A binder for this N-acetyltransferase domain-containing protein faces a chemically mixed site. Aromatic and aliphatic side chains lie among charges and exposed backbone, so the binder must cover greasy surface without leaving buried polar groups unpartnered.

Target sequence: MVHIQKITPEMKEAIQDFMCENWGSSMMVSRGRVHQLEELPGFIALINNRIVGIVTYKVIENICEIVSLNSFEEGKGIGTKLVDCVLQVAKENECKKVWLITTNDNMNALRFYQKRNFMMTNLYIDAVKEARKIKKEIPFIGYDNIAISHEIQLEYIFSRINGQ

Starting minibinder, 72 residues: SRERKRLFREILREIAKDPELMELLKELMGVEPEELRELIRKFAGSEKAVEEGFDMFIEFKNVGREEFGFYV

Folding the sequences together gives this model.
């Protein structure tokens, strides 16, 4: 049974340890901005008290960004459940949209978000080159041996989906 | 394949237990393609082995992105 929980201040150390244990870094870079994931609000997904997914977000004024999304179990709709939680938070905060950045090689992310009413709104040519200056462990070659070169912005725009 | 992905996940989790190995992995993640080939060439017996090692390491990196999800 999948249980979704809001990240609380008490969980901060455990979330940081989880992130550091798995990759030693909780830094995300998007559009040249640095985010420390353990400092962001979010949700975790649990199966039998084991973390199987996490989403983090940031709300500034009336715009919500999904900063990171991870799902470690296939076929259980964990990514969808986590994104739906963020969409609900964004709606409750009267946000105009929820946006995110992915890369040109990540076909699964492109498919996943577009199926959930996100639309591609911007392509930032060669933006990963600049991101790599900040986070040097970003690889050059990614999924399906596609060069990781560009940032692609996807957006869920409430007025377009909910009848305006 | 699923079996190879599972093996790579197990290897990644063992690497994550050792901070020195983890730092080396992070450095290797950002290495440019030709530099990576040169590193592999030092131990490979042929150019075919270099390209096979390169492709396998790319797959390993992709599993790492999927497993941890914090690096792009």
């Amino acid at each position: 049974m999948v249980h979704i929980q809001k990240i609380t201040p008490e969980m901060k150390e455990a979330i940081q340890d989880f992130m550091c244990e798995n990759w030693g870094s909780s830094m995300m870079v998007s559009r040249g901005r640095v985010h420390q994931l353990e400092e962001l609000p979010g949700f975790i997904a649990l199966i039998n008290n084991r973390i199987v997914g996490i989403v983090t977000y940031k709300v500034i004024e009336n715009i919500c960004e999904i900063v990171s999304l991870n799902s470690f179990e296939e076929g259980k709709g964990i990514g969808t459940k986590l994104v739906d939680c963020v969409l609900q938070v964004a709606k409750e905060n009267e946000c105009k949209k929820v946006w995110l950045i992915t890369t040109n090689d990540n076909m699964n992310a492109l498919r996943f978000y577009q199926k959930r009413n996100f639309m591609m709104t911007n392509l930032y040519i060669d933006a990963v080159k600049e991101a790599r200056k900040i986070k040097k462990e970003i690889p050059f070659i990614g999924y399906d041996n596609i060069a990781i070169s560009h940032e692609i912005q996807l957006e869920y725009i409430f007025s377009r989906i909910n009848g305006q | 394949s699923r079996e190879r992905k599972r093996l790579f996940r197990e290897i990644l989790r063992e690497i994550a237990k050792d901070p020195e190995l983890m730092e080396l992995l992070k450095e290797l993640m950002g290495v440019e393609p030709e530099e990576l080939r040169e590193l592999i060439r030092k131990f490979a017996g042929s150019e075919k082995a270099v390209e096979e090692g390169f492709d396998m390491f790319i797959e390993f990196k992709n599993v790492g992105r999927e497993e941890f999800g914090f690096y792009v």

All structures and binding changes here are computed, not measured. Each variant is compared with the parent sequence, the best design up to that point.

## Variant 1: V72L

Problem: The binder's last residue, Val72, rests against target Thr103 and Ile138. Is there any binding benefit from V72L?

Solution: Neither benefit nor harm is predicted. Leucine touches the same residues, so its extra carbon apparently adds little. The parent sequence stays.

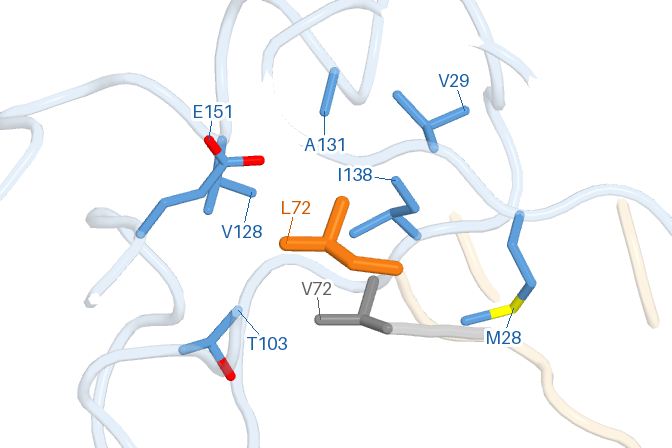
V72L near target Thr103 and Ile138, with the old side chain gray, the new one orange and target residues blue. Each close-up shows one of several predicted models, with close polar atoms joined by dashes; the description keeps to bonds found in a majority of the models.

## Variant 2: G30H

Problem: Gly30, in binder helix 2, grazes target Lys136, Glu137, Ile138 and Phe140. Does G30H disrupt association?

Solution: Yes, predicted association suffers badly, and the mutation is dropped. No reliable bound arrangement emerges, perhaps because a ring cannot fit so close to this target loop.

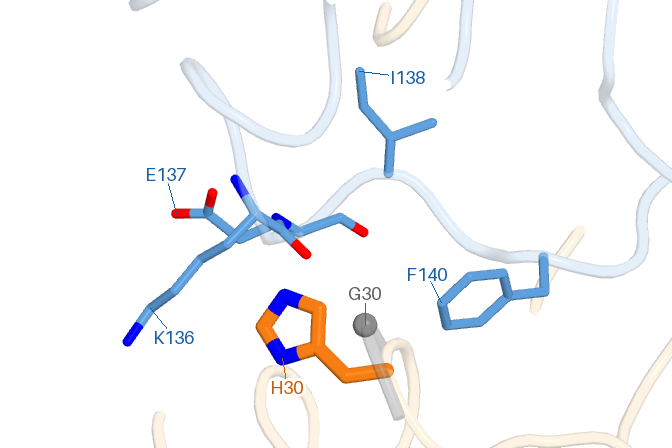
G30H beside target Lys136, Glu137, Ile138 and Phe140.

## Variant 3: G64A

Problem: Gly64, in binder helix 4, has no lasting target contact. Will the target be bound less tightly after G64A?

Solution: No, about equally tightly in the model. The binder shifts, but alanine also finds no partner and is not kept.

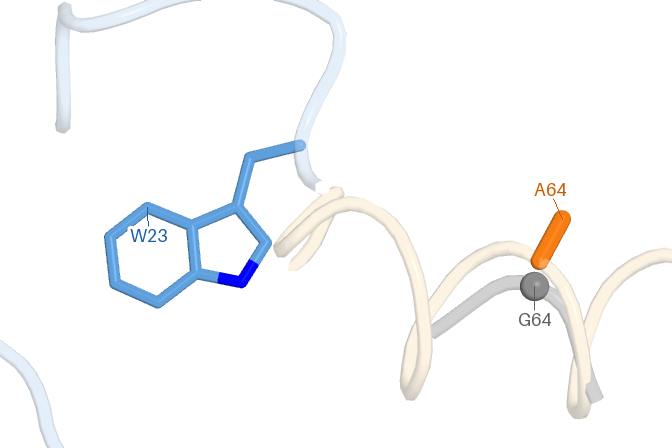
G64A with target Trp23.

## Variant 4: F70L

Problem: Phe70, in the binder's tail, touches target Trp23 and hydrogen-bonds through its backbone to target Lys135. Does F70L leave affinity intact?

Solution: Yes, predicted affinity is intact. Leucine loses the bond but still meets Trp23, suggesting that aromaticity is dispensable. The parent sequence stands.

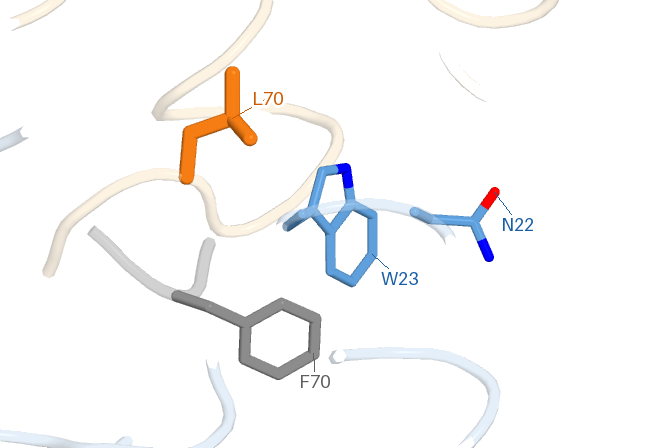
F70L near target Asn22 and Trp23, with the old binder overlaid on the new pose.

## Variant 5: E67M

Problem: Glu67, in binder helix 4, only brushes target Phe72. Does binding gain anything from E67M?

Solution: Yes, a large predicted benefit, and this becomes the parent sequence. The binder repositions, and Met67 meets target Trp23. Binder Phe70 gains target Glu137, Ile138 and Pro139, while binder Phe68 leaves target Asn22 and Trp23. A flexible nonpolar chain probably suits this aromatic patch better than a carboxylate.

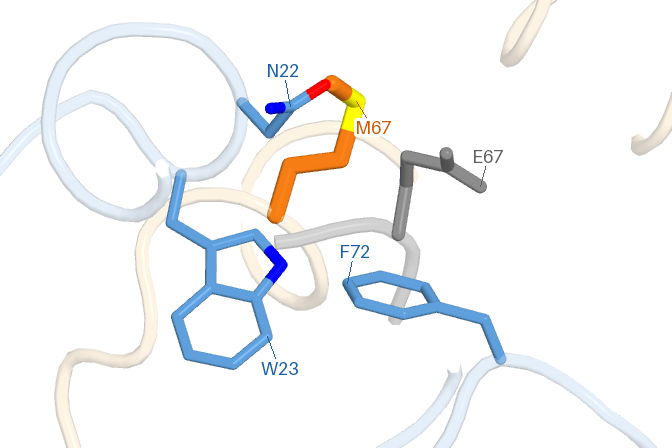
E67M among target Asn22, Trp23 and Phe72.

## Variant 6: V31M and K61S

Problem: Binder loop residue Val31 skims target Phe140, while Lys61 in helix 4 has no steady target partner. Do V31M and K61S disrupt association?

Solution: No, modelled association is promoted, and both carry forward. Met31 and Ser61 only graze target Phe140 and Pro139, respectively. Binder Phe68 regains target Trp23, and binder Met29 loosens from target Glu137. These contacts neither explain the gain nor single out either mutation.

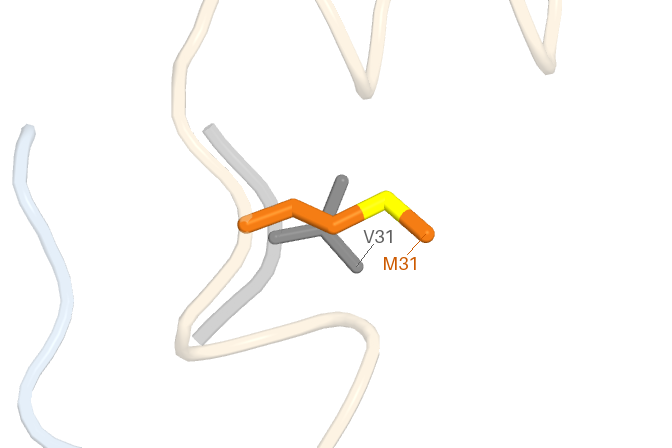
V31M, with no target residue near enough to draw.

## Variant 7: M29H and F68W

Problem: Met29, in binder helix 2, lightly touches target residues Glu137 through Phe140, and Phe68 in helix 4 leans on target Trp23. Will binding be less tight after M29H and F68W?

Solution: Yes, weaker binding is predicted, so neither is kept. His29 meets target Glu137 and Trp68 retains Trp23, but binder Tyr71 loses target Ile138. The bulkier rings may disturb the tail, though their effects cannot be separated.

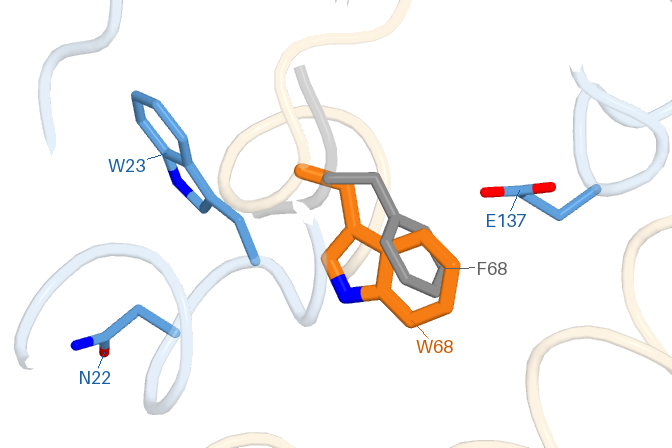
F68W near target Asn22, Trp23 and Glu137.

## Variant 8: N62H and V72M

Problem: Asn62, in binder helix 4, hydrogen-bonds to the target backbone at Gly142 and Tyr143. Binder Val72 now nestles among target Ile66, Val67, Leu100 and Tyr113, pairing backbones with Ile101. Do N62H and V72M leave affinity intact?

Solution: No, computed affinity drops sharply, and both are discarded. His62 bonds to the backbone of target Ile141 and Gly142. Met72 gains target Ser68, Leu69 and Asn106 but loses Tyr113 and the Ile101 pairing. Either replacement may be too large to preserve the original geometry.

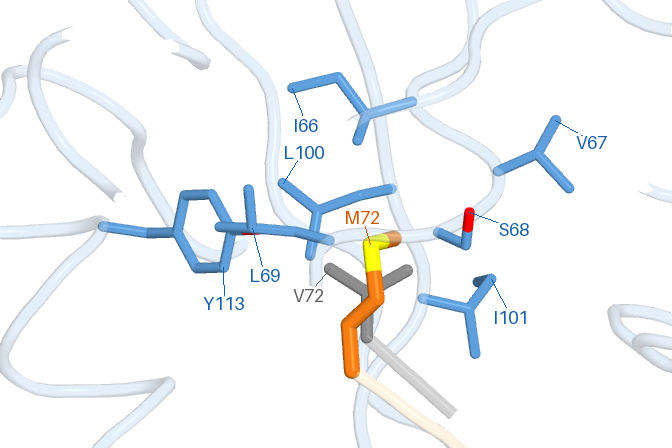
V72M among target Ile66, Val67, Leu100, Ile101 and Tyr113.

## Variant 9: G64A

Problem: Binder Gly64 still lacks a steady target contact. Is there any benefit from G64A in the present parent sequence?

Solution: No predicted benefit, and no harm. The added methyl group engages nothing on the target, and glycine stays.

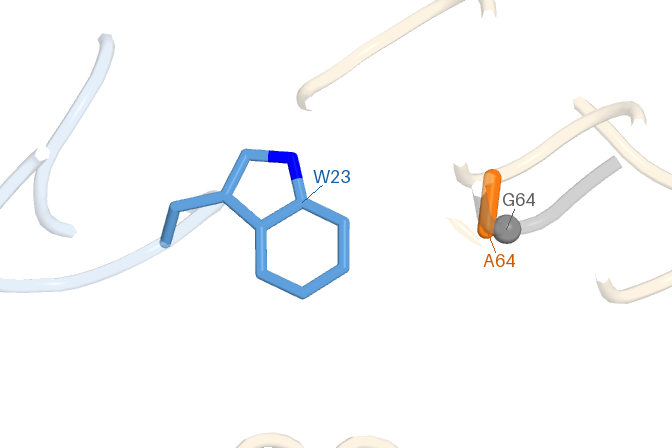
G64A with target Trp23.

## Variant 10: G64A and F70N

Problem: Binder Gly64 has no target partner, while binder Phe70 lies against target Lys135, Glu137, Ile138 and Pro139. Do G64A and F70N disrupt association?

Solution: No, predicted association is essentially unaffected, and the parent sequence remains. Asn70 hydrogen-bonds to Lys135 and still touches Ile138, while binder Tyr71 loses target Val128 and Ile138. The new bond may offset lost packing.

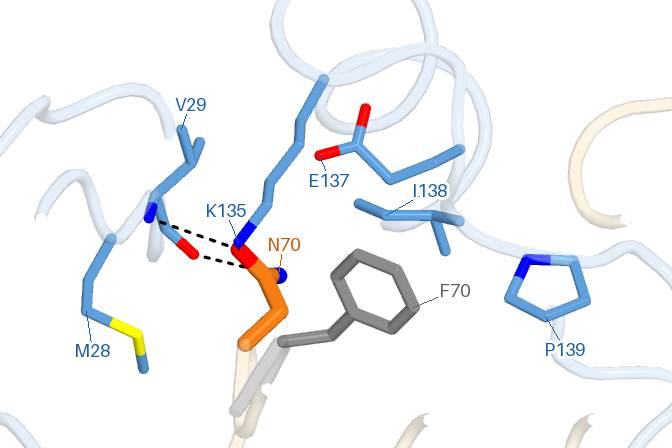
F70N beside target Lys135, Glu137, Ile138 and Pro139.

## Variant 11: K26T

Problem: Lys26, in binder helix 2, lies against target Glu137. Will the target be held less tightly after K26T?

Solution: Yes, less tightly by prediction, so lysine stays. Threonine still touches Glu137, but presumably misses the attraction between opposite charges.

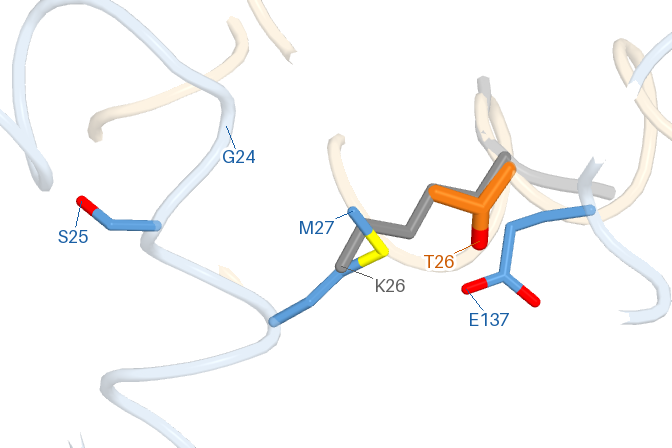
K26T near target Gly24, Ser25, Met27 and Glu137.

## Variant 12: G64A and F70S

Problem: Binder Gly64 remains unpartnered, and binder Phe70 covers target Lys135 and Glu137 through Pro139. Do G64A and F70S leave affinity unchanged?

Solution: No, predicted affinity actually increases, and both join the parent sequence. Ser70 hydrogen-bonds to Lys135, binder Met29 and Arg65 reach target Pro139, and binder Asp55 bonds to target Asn145, although a few other contacts lapse. Since G64A alone is neutral, serine is the likelier cause. Asparagine also bonds to Lys135, so serine's smaller size may be what helps.

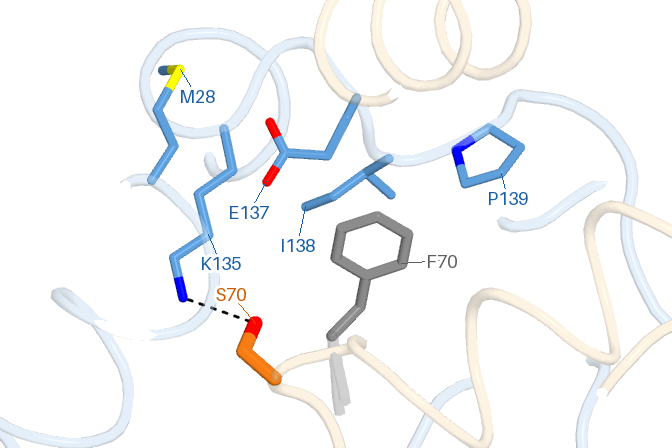
F70S beside target Lys135, Glu137, Ile138 and Pro139.

## Variant 13: E32W and Y71M

Problem: Binder loop residue Glu32 touches target Phe140. In the tail, Tyr71 contacts target Ile101 and Thr103 and hydrogen-bonds to Glu151. Any binding benefit from E32W and Y71M?

Solution: None. The pair is a predicted liability and is dropped. Trp32 keeps Phe140, but Met71 merely skims target Met28 and Thr103. The binder shifts, and its Val72 loses the backbone pairing with Ile101. Removing tyrosine's ring and hydroxyl plausibly loosens the tail, though E32W may contribute.

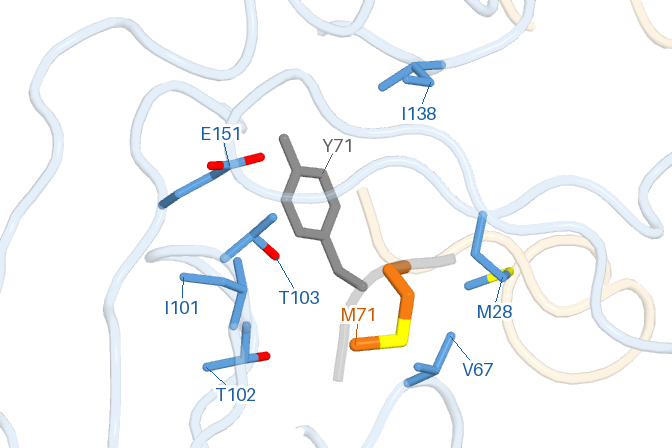
Y71M near target Met28, Ile101, Thr103 and Glu151.

## Variant 14: P33Y and N62I

Problem: Pro33, in binder helix 3, sits on target Phe140 and Ile141. Binder Asn62 touches target Gly142 and bonds to Tyr143's backbone. Do P33Y and N62I disrupt association?

Solution: Yes, severely in the model, and neither is retained. Tyr33 keeps proline's partners, but Ile62 hardly reaches Gly142 and Tyr143, and polar links to target Glu74, Tyr143 and Asn145 disappear. Isoleucine's side chain cannot hydrogen-bond, a possible cause that is not tested alone.

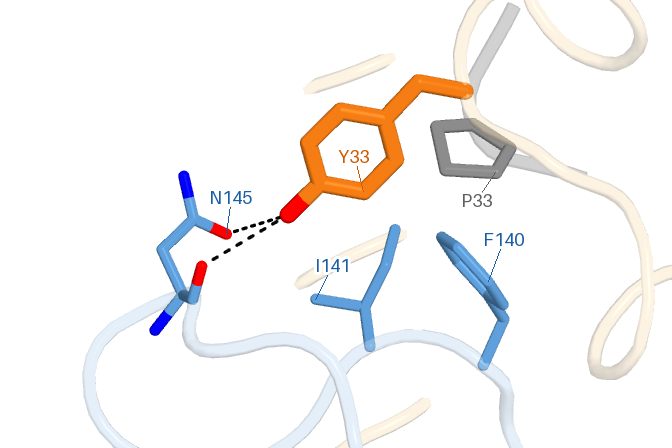
P33Y near target Phe140, Ile141 and Asn145.

## Variant 15: G69R

Problem: Gly69, in the binder's tail, brushes target Arg33 and Asn70. Will binding be less tight after G69R?

Solution: Yes, it is expected to weaken, so glycine stays. Arg69 bonds to the backbone of target Leu69, but contacts elsewhere with target Glu74, Pro139 and Asn145 are lost. Reduced flexibility or repulsion from Arg33 could be responsible.

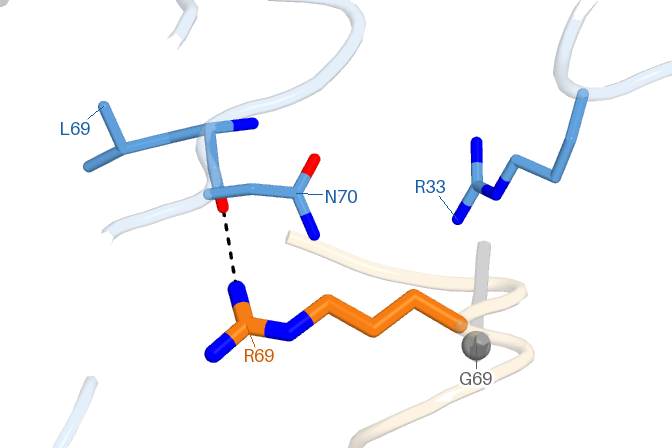
G69R beside target Arg33, Leu69 and Asn70.

## Variant 16: R65W and M67Q

Problem: Arg65, in binder helix 4, forms a salt bridge with target Asp105, hydrogen-bonds to Thr103 and touches Pro139, Tyr143 and Ile148. Binder Met67 now rests on target Phe72. Does affinity survive R65W and M67Q intact?

Solution: No, predicted affinity drops, and both are set aside. Trp65 lies along target Glu137 through Pro139, while Gln67 leaves Phe72 and bonds through its backbone to target Asn70. Lost charge pairing and lost nonpolar contact may both matter.

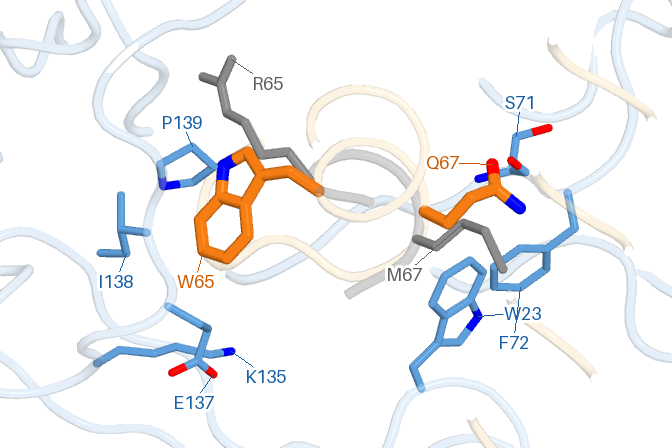
R65W and M67Q with target Trp23, Phe72, Glu137, Ile138 and Pro139.

## Variant 17: N62E and Y71A

Problem: Binder Asn62 bonds to target Tyr143's backbone, and binder Tyr71 engages target Ile101, Thr103 and Glu151. Is anything gained from N62E and Y71A?

Solution: Nothing. They are a large predicted liability and are discarded. Glu62 touches Tyr143 without bonding, and Ala71 makes only glancing contacts. The pair probably removes two anchors at once.

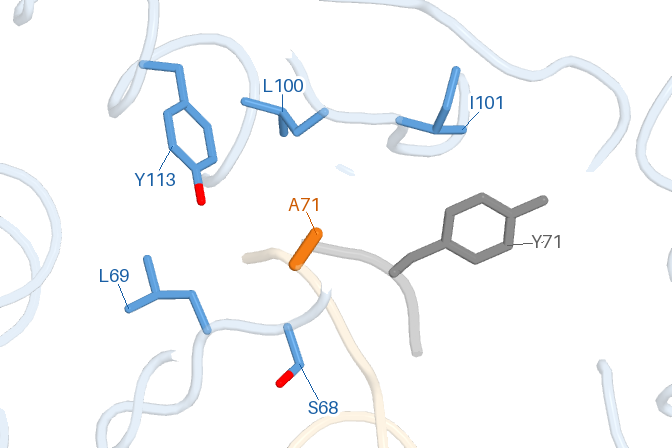
Y71A near target Ser68, Leu69, Ile101 and Tyr113, with the old binder overlaid on the new pose.

## Variant 18: R9L and R65S

Problem: Arg9, in binder helix 1, touches target Phe72 and forms a salt bridge with Glu74, while binder Arg65 pairs with target Asp105 and Thr103. Do R9L and R65S disrupt association?

Solution: Yes, computed association is greatly weakened, and the parent sequence stands. Leu9 has no stable target contact, and Ser65 scarcely reaches target Pro139. Losing both salt bridges is the likely reason.

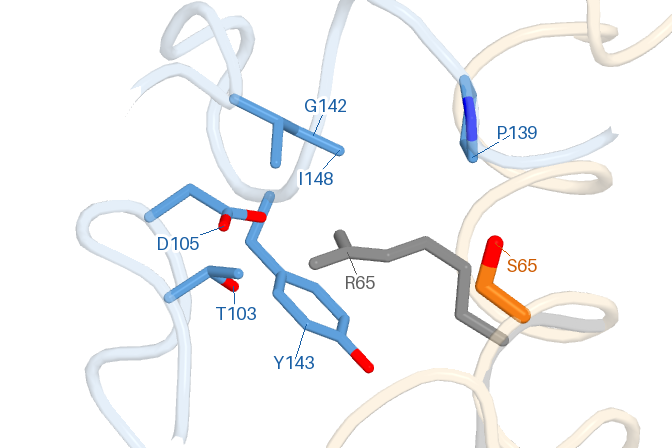
R65S near target Thr103, Asp105, Pro139 and Tyr143.

## What this target wants

The best design is variant 12, which carries V31M, K61S, G64A, E67M and F70S and is predicted to bind far better than the start.

Final sequence: SRERKRLFREILREIAKDPELMELLKELMGMEPEELRELIRKFAGSEKAVEEGFDMFIEFSNVAREMFGSYV

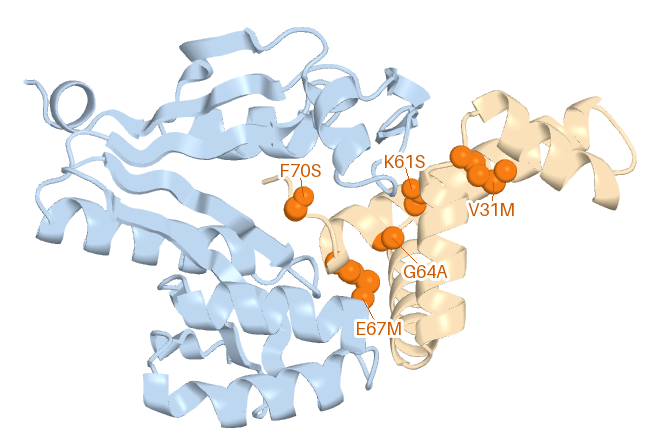
The final complex, with the target pale blue, the binder pale orange and side chains that differ from the start as orange spheres.

The predictions most clearly favor nonpolar methionine over glutamate at binder position 67, beside target Trp23 and Phe72. They also favor positive side chains at binder positions 9, 26 and 65, facing target Glu74, Glu137 and Asp105, respectively.

Hydrogen bonds appear to carry much of the remaining interface: binder Asn62 to target Tyr143's backbone, a small Ser70 to target Lys135, and Tyr71 to target Glu151. Binder Val72 adds compact hydrophobic packing and backbone pairing with target Ile101. Support for these residues and the two arginines comes from paired mutations, so their individual shares are uncertain.

The predictions argue against bulky replacements for binder Gly30 and Gly69, against removing charges that face the target's acids, and against trading well-placed hydrogen bonds for larger side chains.